Nanobody design against an HPt domain-containing protein

Target sequence: MINFEVLNTYMDNDVDIIFAVFSTYMEDYEDGLERINQLNQDQNWPELFLLSHSLKGILSSFGEESAVSALNNIEEHTRDNIAPDSGDLAIVNKELVTINQQITDYLSNMD

Starting nanobody (VHH): EVQLVESGGGVVQPGGSLRLSCVASRIDFEYAPFAWYRQTPGNQRDWLATIIGESFTAYADSVKGRFTVSRDNAKNTVYLQMNSLRPEDTALYYCRDLTNGYWGQGTLVTVSS

Predicted structure:
Amino acid sequence: MINFEVLNTYMDNDVDIIFAVFSTYMEDYEDGLERINQLNQDQNWPELFLLSHSLKGILSSFGEESAVSALNNIEEHTRDNIAPDSGDLAIVNKELVTINQQITDYLSNMD
Amino acid sequence: EVQLVESGGGVVQPGGSLRLSCVASRIDFEYAPFAWYRQTPGNQRDWLATIIGESFTAYADSVKGRFTVSRDNAKNTVYLQMNSLRPEDTALYYCRDLTNGYWGQGTLVTVSS
């Protein structure tokens, strides 16, 4: 779940920066959950590594901890061409839904 | 202690291009988010662009499509590629490390015919 206290620190307490960052995230990663699951099903470990690495970096800047920890584990396994643990996939699946909802709610409250 | 050094500023004609550089002295550079700002005399610093991780970027509307932020983690450097420059882009340009809020000293860009 996004930590808005950390997020505001990283985004200079500037709602224009947050809006631009969140809008870009929804453009590029709204479907991140579907992409992770498809890459895992396809056993495409190199691409799953790259996606997990990218999401981990971005969500860390949002102050997120749960999905970041699970993505780190997925990244470590897929770097070595090993399938992710089902527990880490379950955490990411749950948390990315929550994160997308938090971002959607934030953007909807910007008038 | 983090130090940020901007360079690449200069005088350029309207329609021209410049690439600014920001060298950051920090151990964990590749995870740190960075931003570019600019300031005209008598005004506050305006946010231009932010880069998070290797390639996640966001831009202010005023520069979207003209400016591109990027980074080279091997060189601890953040770049701002500025194309289609206009006289109103004349400003002192700053790099900022968003993790700690530190600013560089700035590099001057003058767009003049």
């Amino acid at each position: 779940m996004i930590n808005f206290e950390v997020l505001n620190t990283y985004m200079d307490n500037d709602v224009d920066i947050i809006f631009a960052v969140f809008s870009t995230y929804m453009e590029d990663y709204e479907d991140g959950l579907e992409r992770i699951n498809q890459l895992n099903q396809d056993q495409n470990w190199p691409e799953l590594f790259l996606l997990s690495h990218s999401l981990k970096g971005i969500l860390s800047s949002f102050g997120e901890e749960s999905a970041v920890s699970a993505l780190n584990n997925i990244e470590e396994h897929t770097r070595d061409n090993i399938a992710p643990d089902s527990g880490d996939l379950a955490i990411v699946n749950k948390e990315l839904v929550t994160i997308n909802q938090q971002i959607t709610d934030y953007l909807s409250n910007m008038d | 202690e983090v130090q940020l050094v901007e360079s690449g500023g200069g005088v350029v004609q309207p329609g021209g291009s410049l690439r600014l550089s920001c060298v950051a002295s920090r151990i964990d550079f590749e995870y740190a988010p960075f931003a570019w700002y600019r300031q005209t005399p008598g005004n506050q610093r305006d946010w231009l662009a932010t880069i998070i991780g290797e390639s996640f970027t966001a831009y202010a509307d005023s520069v979207k499509g003209r400016f591109t932020v990027s980074r080279d983690n091997a060189k601890n450097t953040v770049y701002l590629q500025m194309n289609s420059l206009r006289p109103e882009d004349t400003a002192l340009y700053y790099c900022r490390d968003l993790t700690n809020g530190y600013w560089g000293q700035g590099t001057l860009v003058t767009v003049s015919s």

The target is an HPt domain-containing protein, possibly one domain of a longer chain. The site is mostly helical, running from Thr9 to Tyr29 and from His53 to Ser61, with Asp12 and Asp14 in a loop. Both chains are numbered sequentially, without an antibody numbering scheme. All structures and binding outcomes here are computed predictions, with no measured affinities behind them.

In the starting nanobody, framework Tyr37 hydrogen-bonds to target Asp12, and Arg96 in CDR3 forms a salt bridge with the same residue. Framework Trp47 lies against target Ile17 and Ala20. In CDR2, Ile52 meets target Ser61, Ala58 meets Ala20 and Val21, and Phe56 sits among Val21, Thr24, Tyr25, Tyr29 and Ile58. Each design mutates the incumbent, meaning the best nanobody so far, and is compared with it.

I52P is predicted to weaken binding greatly. Ile52 rests against target Ser61, which proline only grazes. Proline also restricts the backbone and removes an amide hydrogen, so a strained CDR2 may add to the cost. The starting nanobody remains the incumbent.

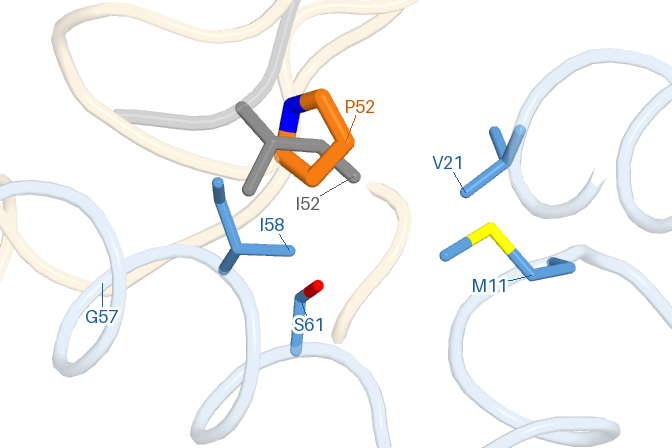
I52P near target Gly57, Ile58 and Ser61, with the old side chain gray, the new one orange and target residues blue. The close-ups each come from a single predicted structure, whose polar contacts are dashed; some don't hold up in repeat predictions, and the text doesn't count them.

T50W, also in CDR2, is predicted to be beneficial. Thr50 hardly reaches target Ile17, whereas tryptophan spreads across Met11, Ile17, Val21 and Ser61 and hydrogen-bonds to the backbone of Tyr10. Binder Leu98 also gains contact with target Asp12. The indole appears to fill a largely nonpolar space that threonine leaves open, while its NH finds a partner. This design becomes the incumbent.

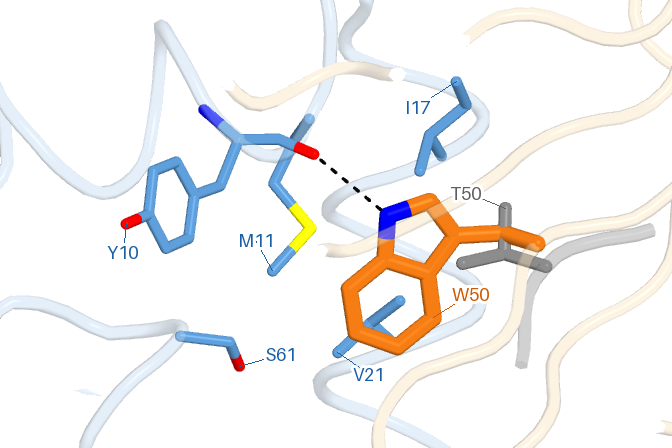
T50W with target Tyr10, Met11, Ile17, Val21 and Ser61.

With L98I in CDR3, predicted binding is weaker. Leu98 touches target Tyr10 and Asp12, but isoleucine keeps only Tyr10. Binder Trp50 loses its hydrogen bond and Pro33 its contact with target Tyr10. New contacts from binder Tyr31, Ile52 and Thr99, to target His53, Ile58 and Tyr10 respectively, do not compensate. Branching closer to the backbone may shift the fit, and leucine stays.

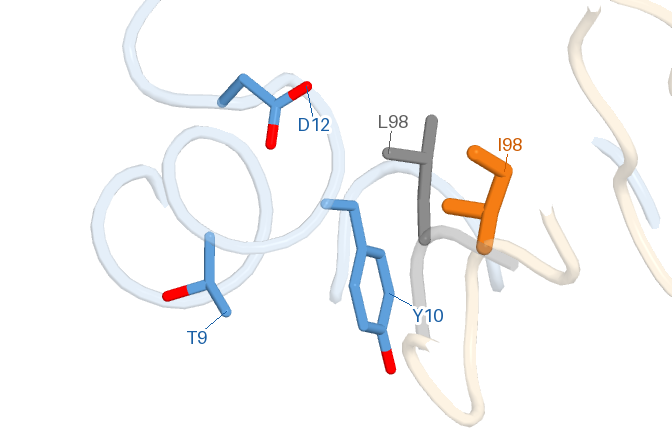
L98I with target Thr9, Tyr10 and Asp12.

P33N in CDR1 is predicted to be strongly deleterious. Asparagine replaces proline's nonpolar contact with target Tyr10 by a hydrogen bond. Binder Trp50 now leans on Tyr10 but no longer bonds to its backbone, and Leu98 leaves target Asp12. A polar amide seems a poor substitute for a hydrocarbon surface beside this ring, and the mutation is dropped.

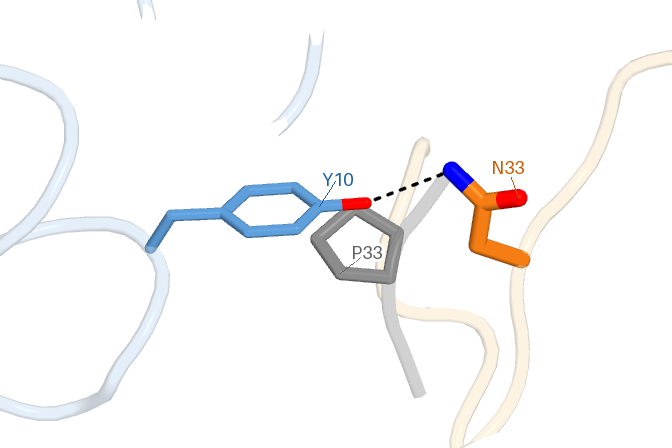
P33N beside target Tyr10.

R96G is predicted to impair binding. Glycine has no side chain to continue the salt bridge with target Asp12 and makes no lasting contact. Binder Arg45 pairs with Asp12 instead, but this evidently does not make up for losing the charge at the base of CDR3. Arg96 is retained.

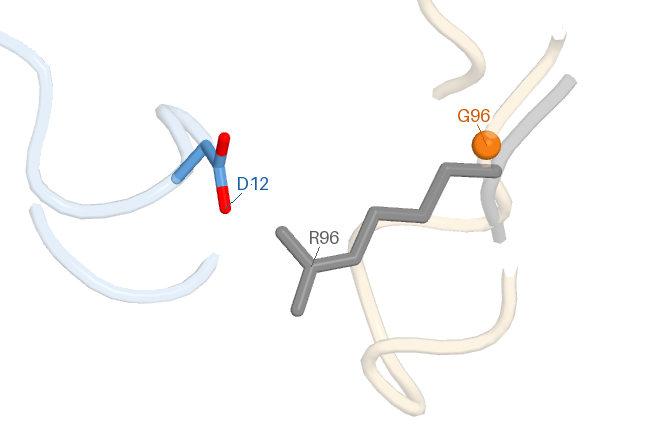
R96G beside target Asp12.

The modelled interface deteriorates sharply with L98Y. Tyrosine touches target Tyr10 and Asp12 just as leucine does, so the contacts do not explain the result. The larger ring may simply fit poorly. The incumbent still carries T50W alone.

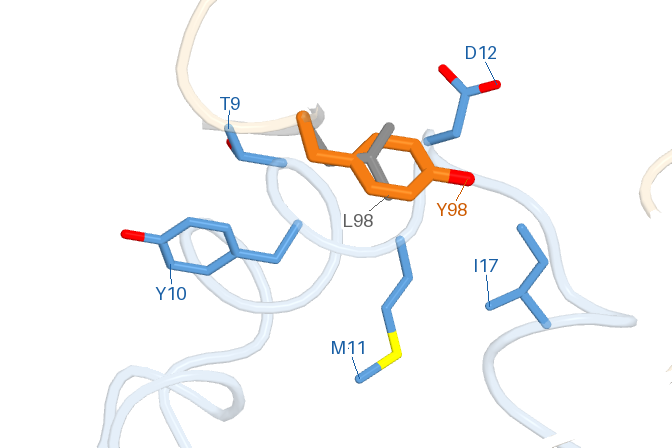
L98Y with target Thr9, Tyr10, Met11, Asp12 and Ile17.

R96K+T99S, both in CDR3, is predicted to strengthen binding. Lysine preserves the salt bridge and also lays its side chain against target Asp12, while Ser99, like threonine before it, only brushes target Tyr10. The closer fit of lysine is a plausible cause, but neither mutation is tested alone, so the gain belongs to the pair. Both join the incumbent.

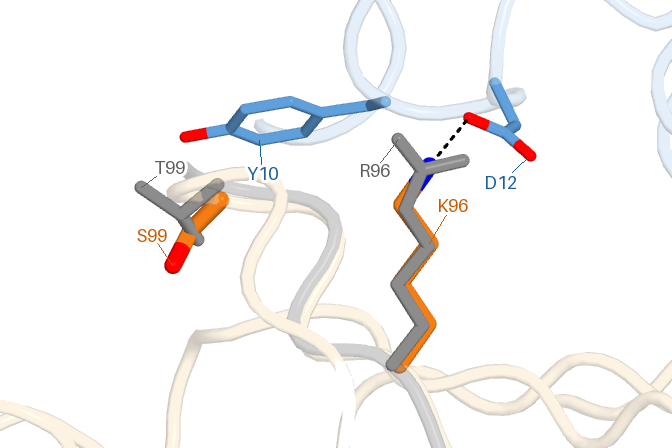
R96K+T99S with target Tyr10 and Asp12.

The modelled interface improves with P33I. Isoleucine keeps proline's contact with target Tyr10 and extends to Ser61. A branched hydrocarbon probably suits the tyrosine ring, and removing proline may also relax CDR1. The mutation is carried forward alongside T50W, R96K and T99S.

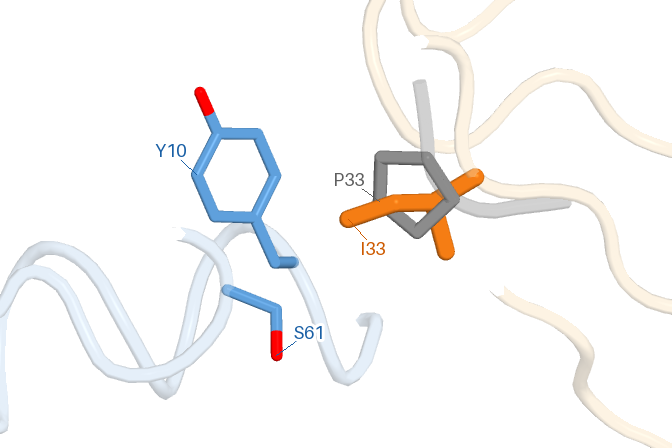
P33I with target Tyr10 and Ser61.

For W50T+L98R, predicted binding is much weaker. Threonine gives up the tryptophan's hydrogen bond and broad packing, leaving a faint touch on target Ile17. Arg98 adds a salt bridge to target Asp12 and a hydrogen bond to the Tyr10 backbone, but binder Lys96 loses its close packing with Asp12 and Trp47 its contact with target Asp16. This design alone cannot apportion the loss, and neither mutation is kept.

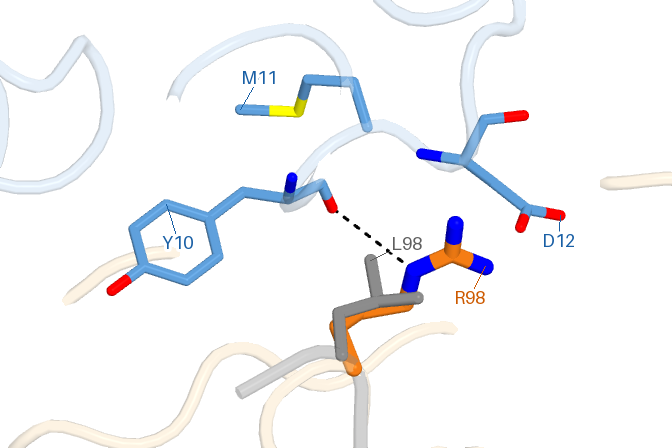
L98R, from W50T+L98R, with target Tyr10, Met11 and Asp12.

L98S+S99T is predicted to be deleterious. Serine exchanges leucine's packing against target Asp12 for a hydrogen bond, and the restored Thr99 remains marginal to target Tyr10. Lost bulk at position 98 is a likely cause, although the reversion at 99 could contribute. The incumbent is unchanged.

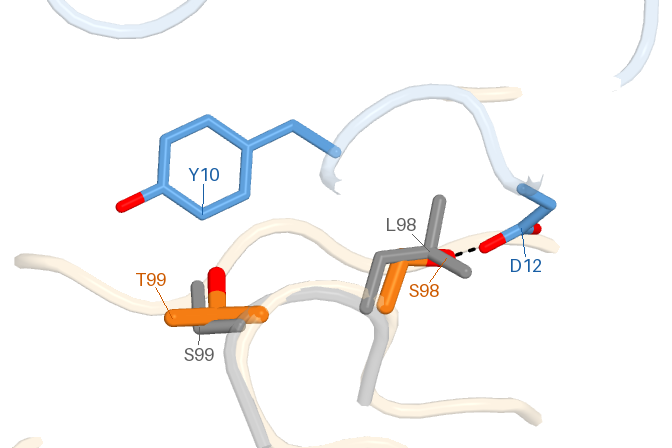
L98S+S99T with target Tyr10 and Asp12.

I33V is predicted to be neutral. Valine, one carbon shorter, still touches target Tyr10 but falls short of Ser61. This suggests that nonpolar contact with Tyr10 matters more here than the extra reach. With no clear gain, Ile33 stays.

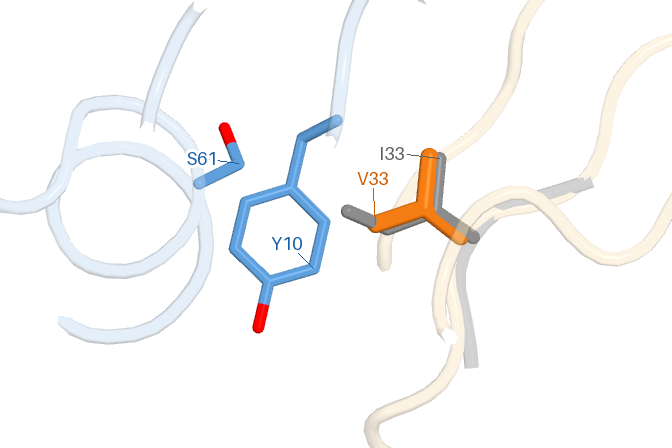
I33V with target Tyr10 and Ser61.

F56W is predicted to impair binding severely. Tryptophan keeps all of phenylalanine's partners, reaches target Phe62 and hydrogen-bonds to Asp28. Elsewhere, binder Trp50 loses both target Met11 and its bond to the Tyr10 backbone, and Trp47 loses target Asp16. The larger ring seems to displace the nanobody, gaining locally at the expense of the rest of the interface. Phe56 is retained.

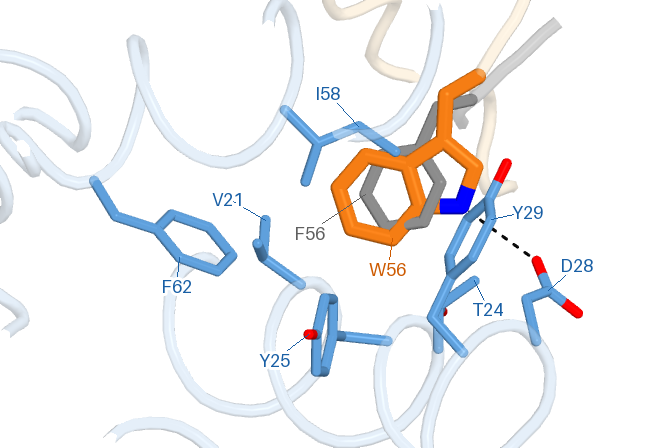
F56W with target Val21, Thr24, Tyr25, Asp28, Tyr29, Ile58 and Phe62.

L98I, now on the incumbent with Ile33, Lys96 and Ser99, is predicted to weaken binding greatly. The side chain's contact moves from target Asp12 to Tyr10. Binder Trp50 comes to rest against Tyr10 but loses its hydrogen bond and its contact with Ser61, while Trp47 leaves target Asp16. Isoleucine thus disturbs Trp50 in both backgrounds, suggesting that shape matters even at equal size. Leu98 stays.

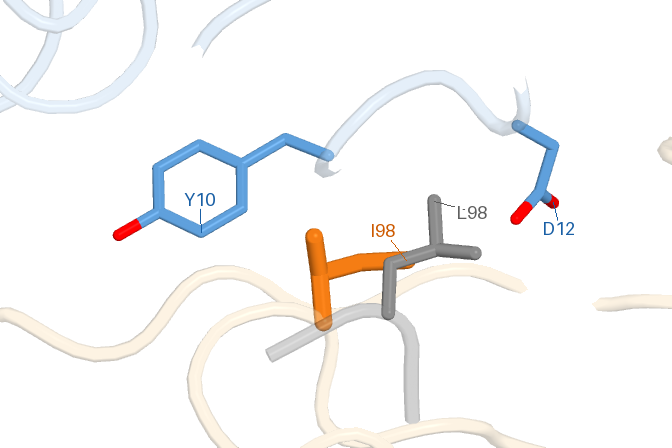
L98I with target Tyr10 and Asp12.

L98R on its own is predicted to be strongly deleterious. In place of leucine's packing, arginine forms a salt bridge with target Asp12 and hydrogen bonds to the backbone of Thr9 and Tyr10. Binder Tyr31 and Ile52 pick up target His53 and Gly57. However, Trp50 loses its bond to Tyr10, Lys96 its packing with Asp12, and Trp47 its contact with Asp16. Arginine appears to compete for groups that the nanobody already engages, and it is not adopted.

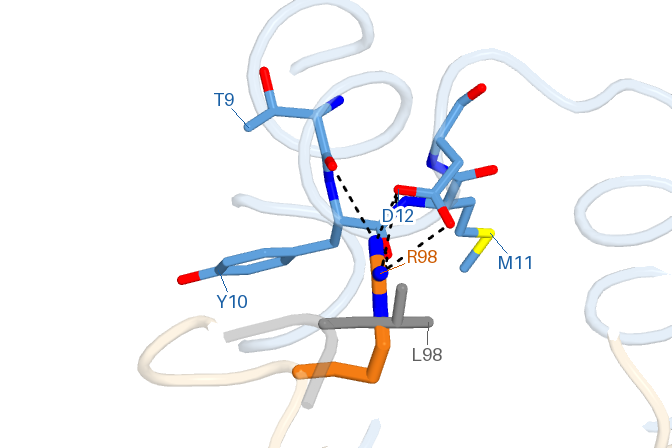
L98R with target Thr9, Tyr10, Met11 and Asp12.

With W50T alone, the modelled interface deteriorates. Threonine again only grazes target Ile17, abandoning Tyr10, Met11, Val21 and Ser61. Binder Ile52 gains target Val21, but Trp47 and Lys96 lose their packing with Asp16 and Asp12. Each half of W50T+L98R is therefore unfavorable by itself, and Trp50 remains.

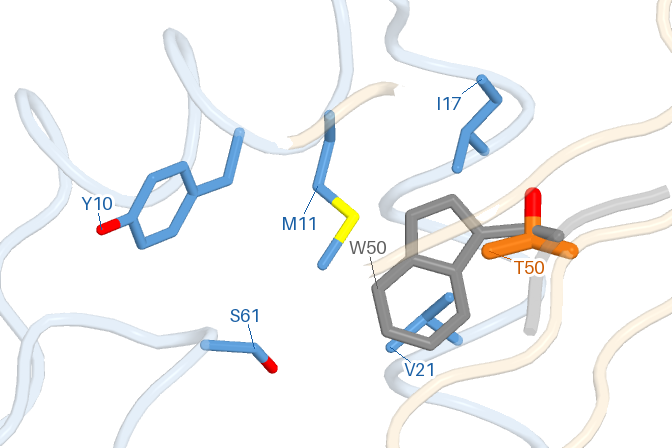
W50T with target Tyr10, Met11, Ile17, Val21 and Ser61.

A58S+L98Y is predicted to impair binding severely. The complex cannot be modelled reliably, so it is unclear what replaces the contacts of Ala58 with target Ala20 and Val21, or of Leu98 with Asp12. L98Y is already costly in an earlier background, so little can be concluded about serine. The incumbent stands.

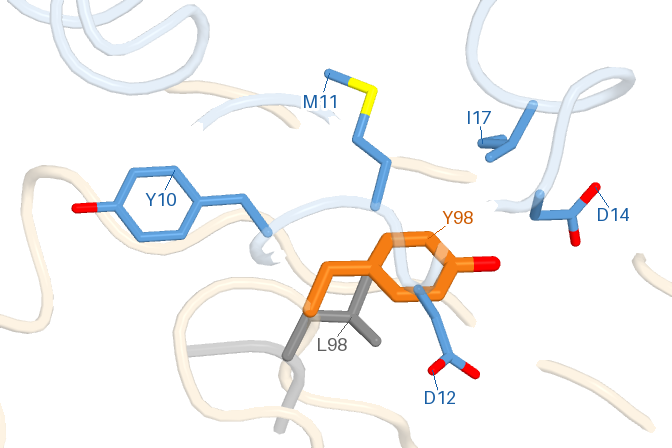
L98Y, from A58S+L98Y, with target Tyr10, Met11, Asp12, Asp14 and Ile17.

A58V leaves predicted binding much weaker. Valine keeps alanine's contacts with target Ala20 and Val21 and adds Thr24. Yet binder Trp50 loses its hydrogen bond, and Trp47 and Lys96 their packing with target Asp16 and Asp12. Position 58 seems to lie so close to the helix that extra methyl groups push the surfaces apart. Alanine is kept.

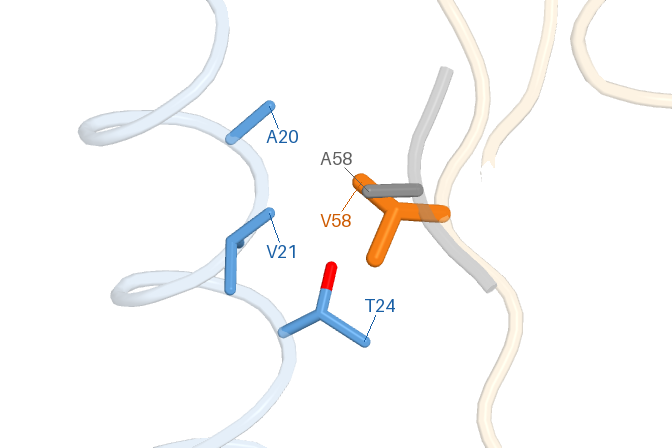
A58V with target Ala20, Val21 and Thr24.

I52Q+A58Y is predicted to weaken binding greatly. Ile52, only lightly touching target Gly57 and Ser61 in this incumbent, gives way to a glutamine that hydrogen-bonds to the Gly57 backbone. Tyr58 covers target Ala20, Val21 and Thr24, while binder Phe56 loses target Tyr25 and Tyr29. Crowding at position 58 would agree with the valine result, but the two mutations are not separated. Neither is kept.

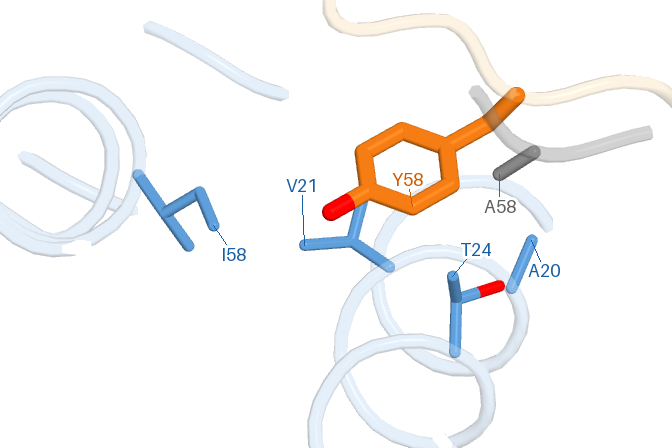
A58Y, from I52Q+A58Y, with target Ala20, Val21, Thr24 and Ile58.

The best design overall is P33I+T50W+R96K+T99S. Its predicted binding is much stronger than that of the starting nanobody, and its interface is modelled with confidence.

Final nanobody: EVQLVESGGGVVQPGGSLRLSCVASRIDFEYAIFAWYRQTPGNQRDWLAWIIGESFTAYADSVKGRFTVSRDNAKNTVYLQMNSLRPEDTALYYCKDLSNGYWGQGTLVTVSS

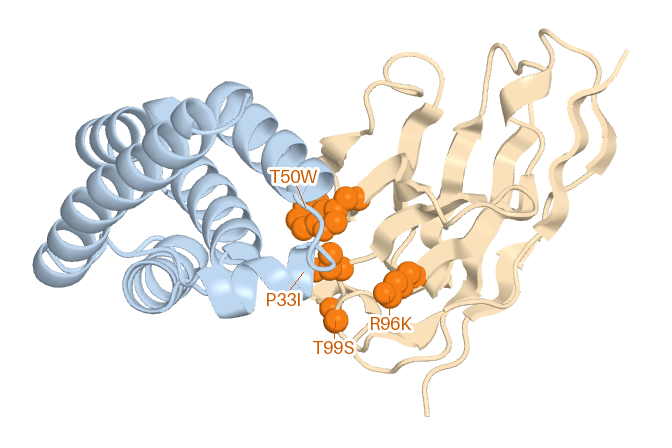
The final complex, with the target pale blue, the binder pale orange and side chains that differ from the start as orange spheres.

Against this target, the predictions favor closely fitted nonpolar side chains along the helices and a positive charge at Asp12. Binder position 50 wants tryptophan, covering target Met11, Ile17, Val21 and Ser61 and bonding to the Tyr10 backbone. Position 56 prefers phenylalanine to tryptophan in the patch around target Tyr25, Tyr29 and Ile58. Position 33 takes isoleucine or valine against target Tyr10, and position 58 does best as a small alanine facing Ala20 and Val21. Target Asp12 is best served by leucine at 98 and a basic residue at 96, with lysine favored in combination with Ser99. Framework Tyr37 and Trp47 also contribute contacts, though neither is varied.

The predictions argue against proline at 52, asparagine at 33, glycine at 96, added bulk at 56 or 58, and every tested replacement of Leu98. A new hydrogen bond or salt bridge is no guarantee of better predicted binding, particularly when it comes at the cost of the bond between binder Trp50 and the target backbone.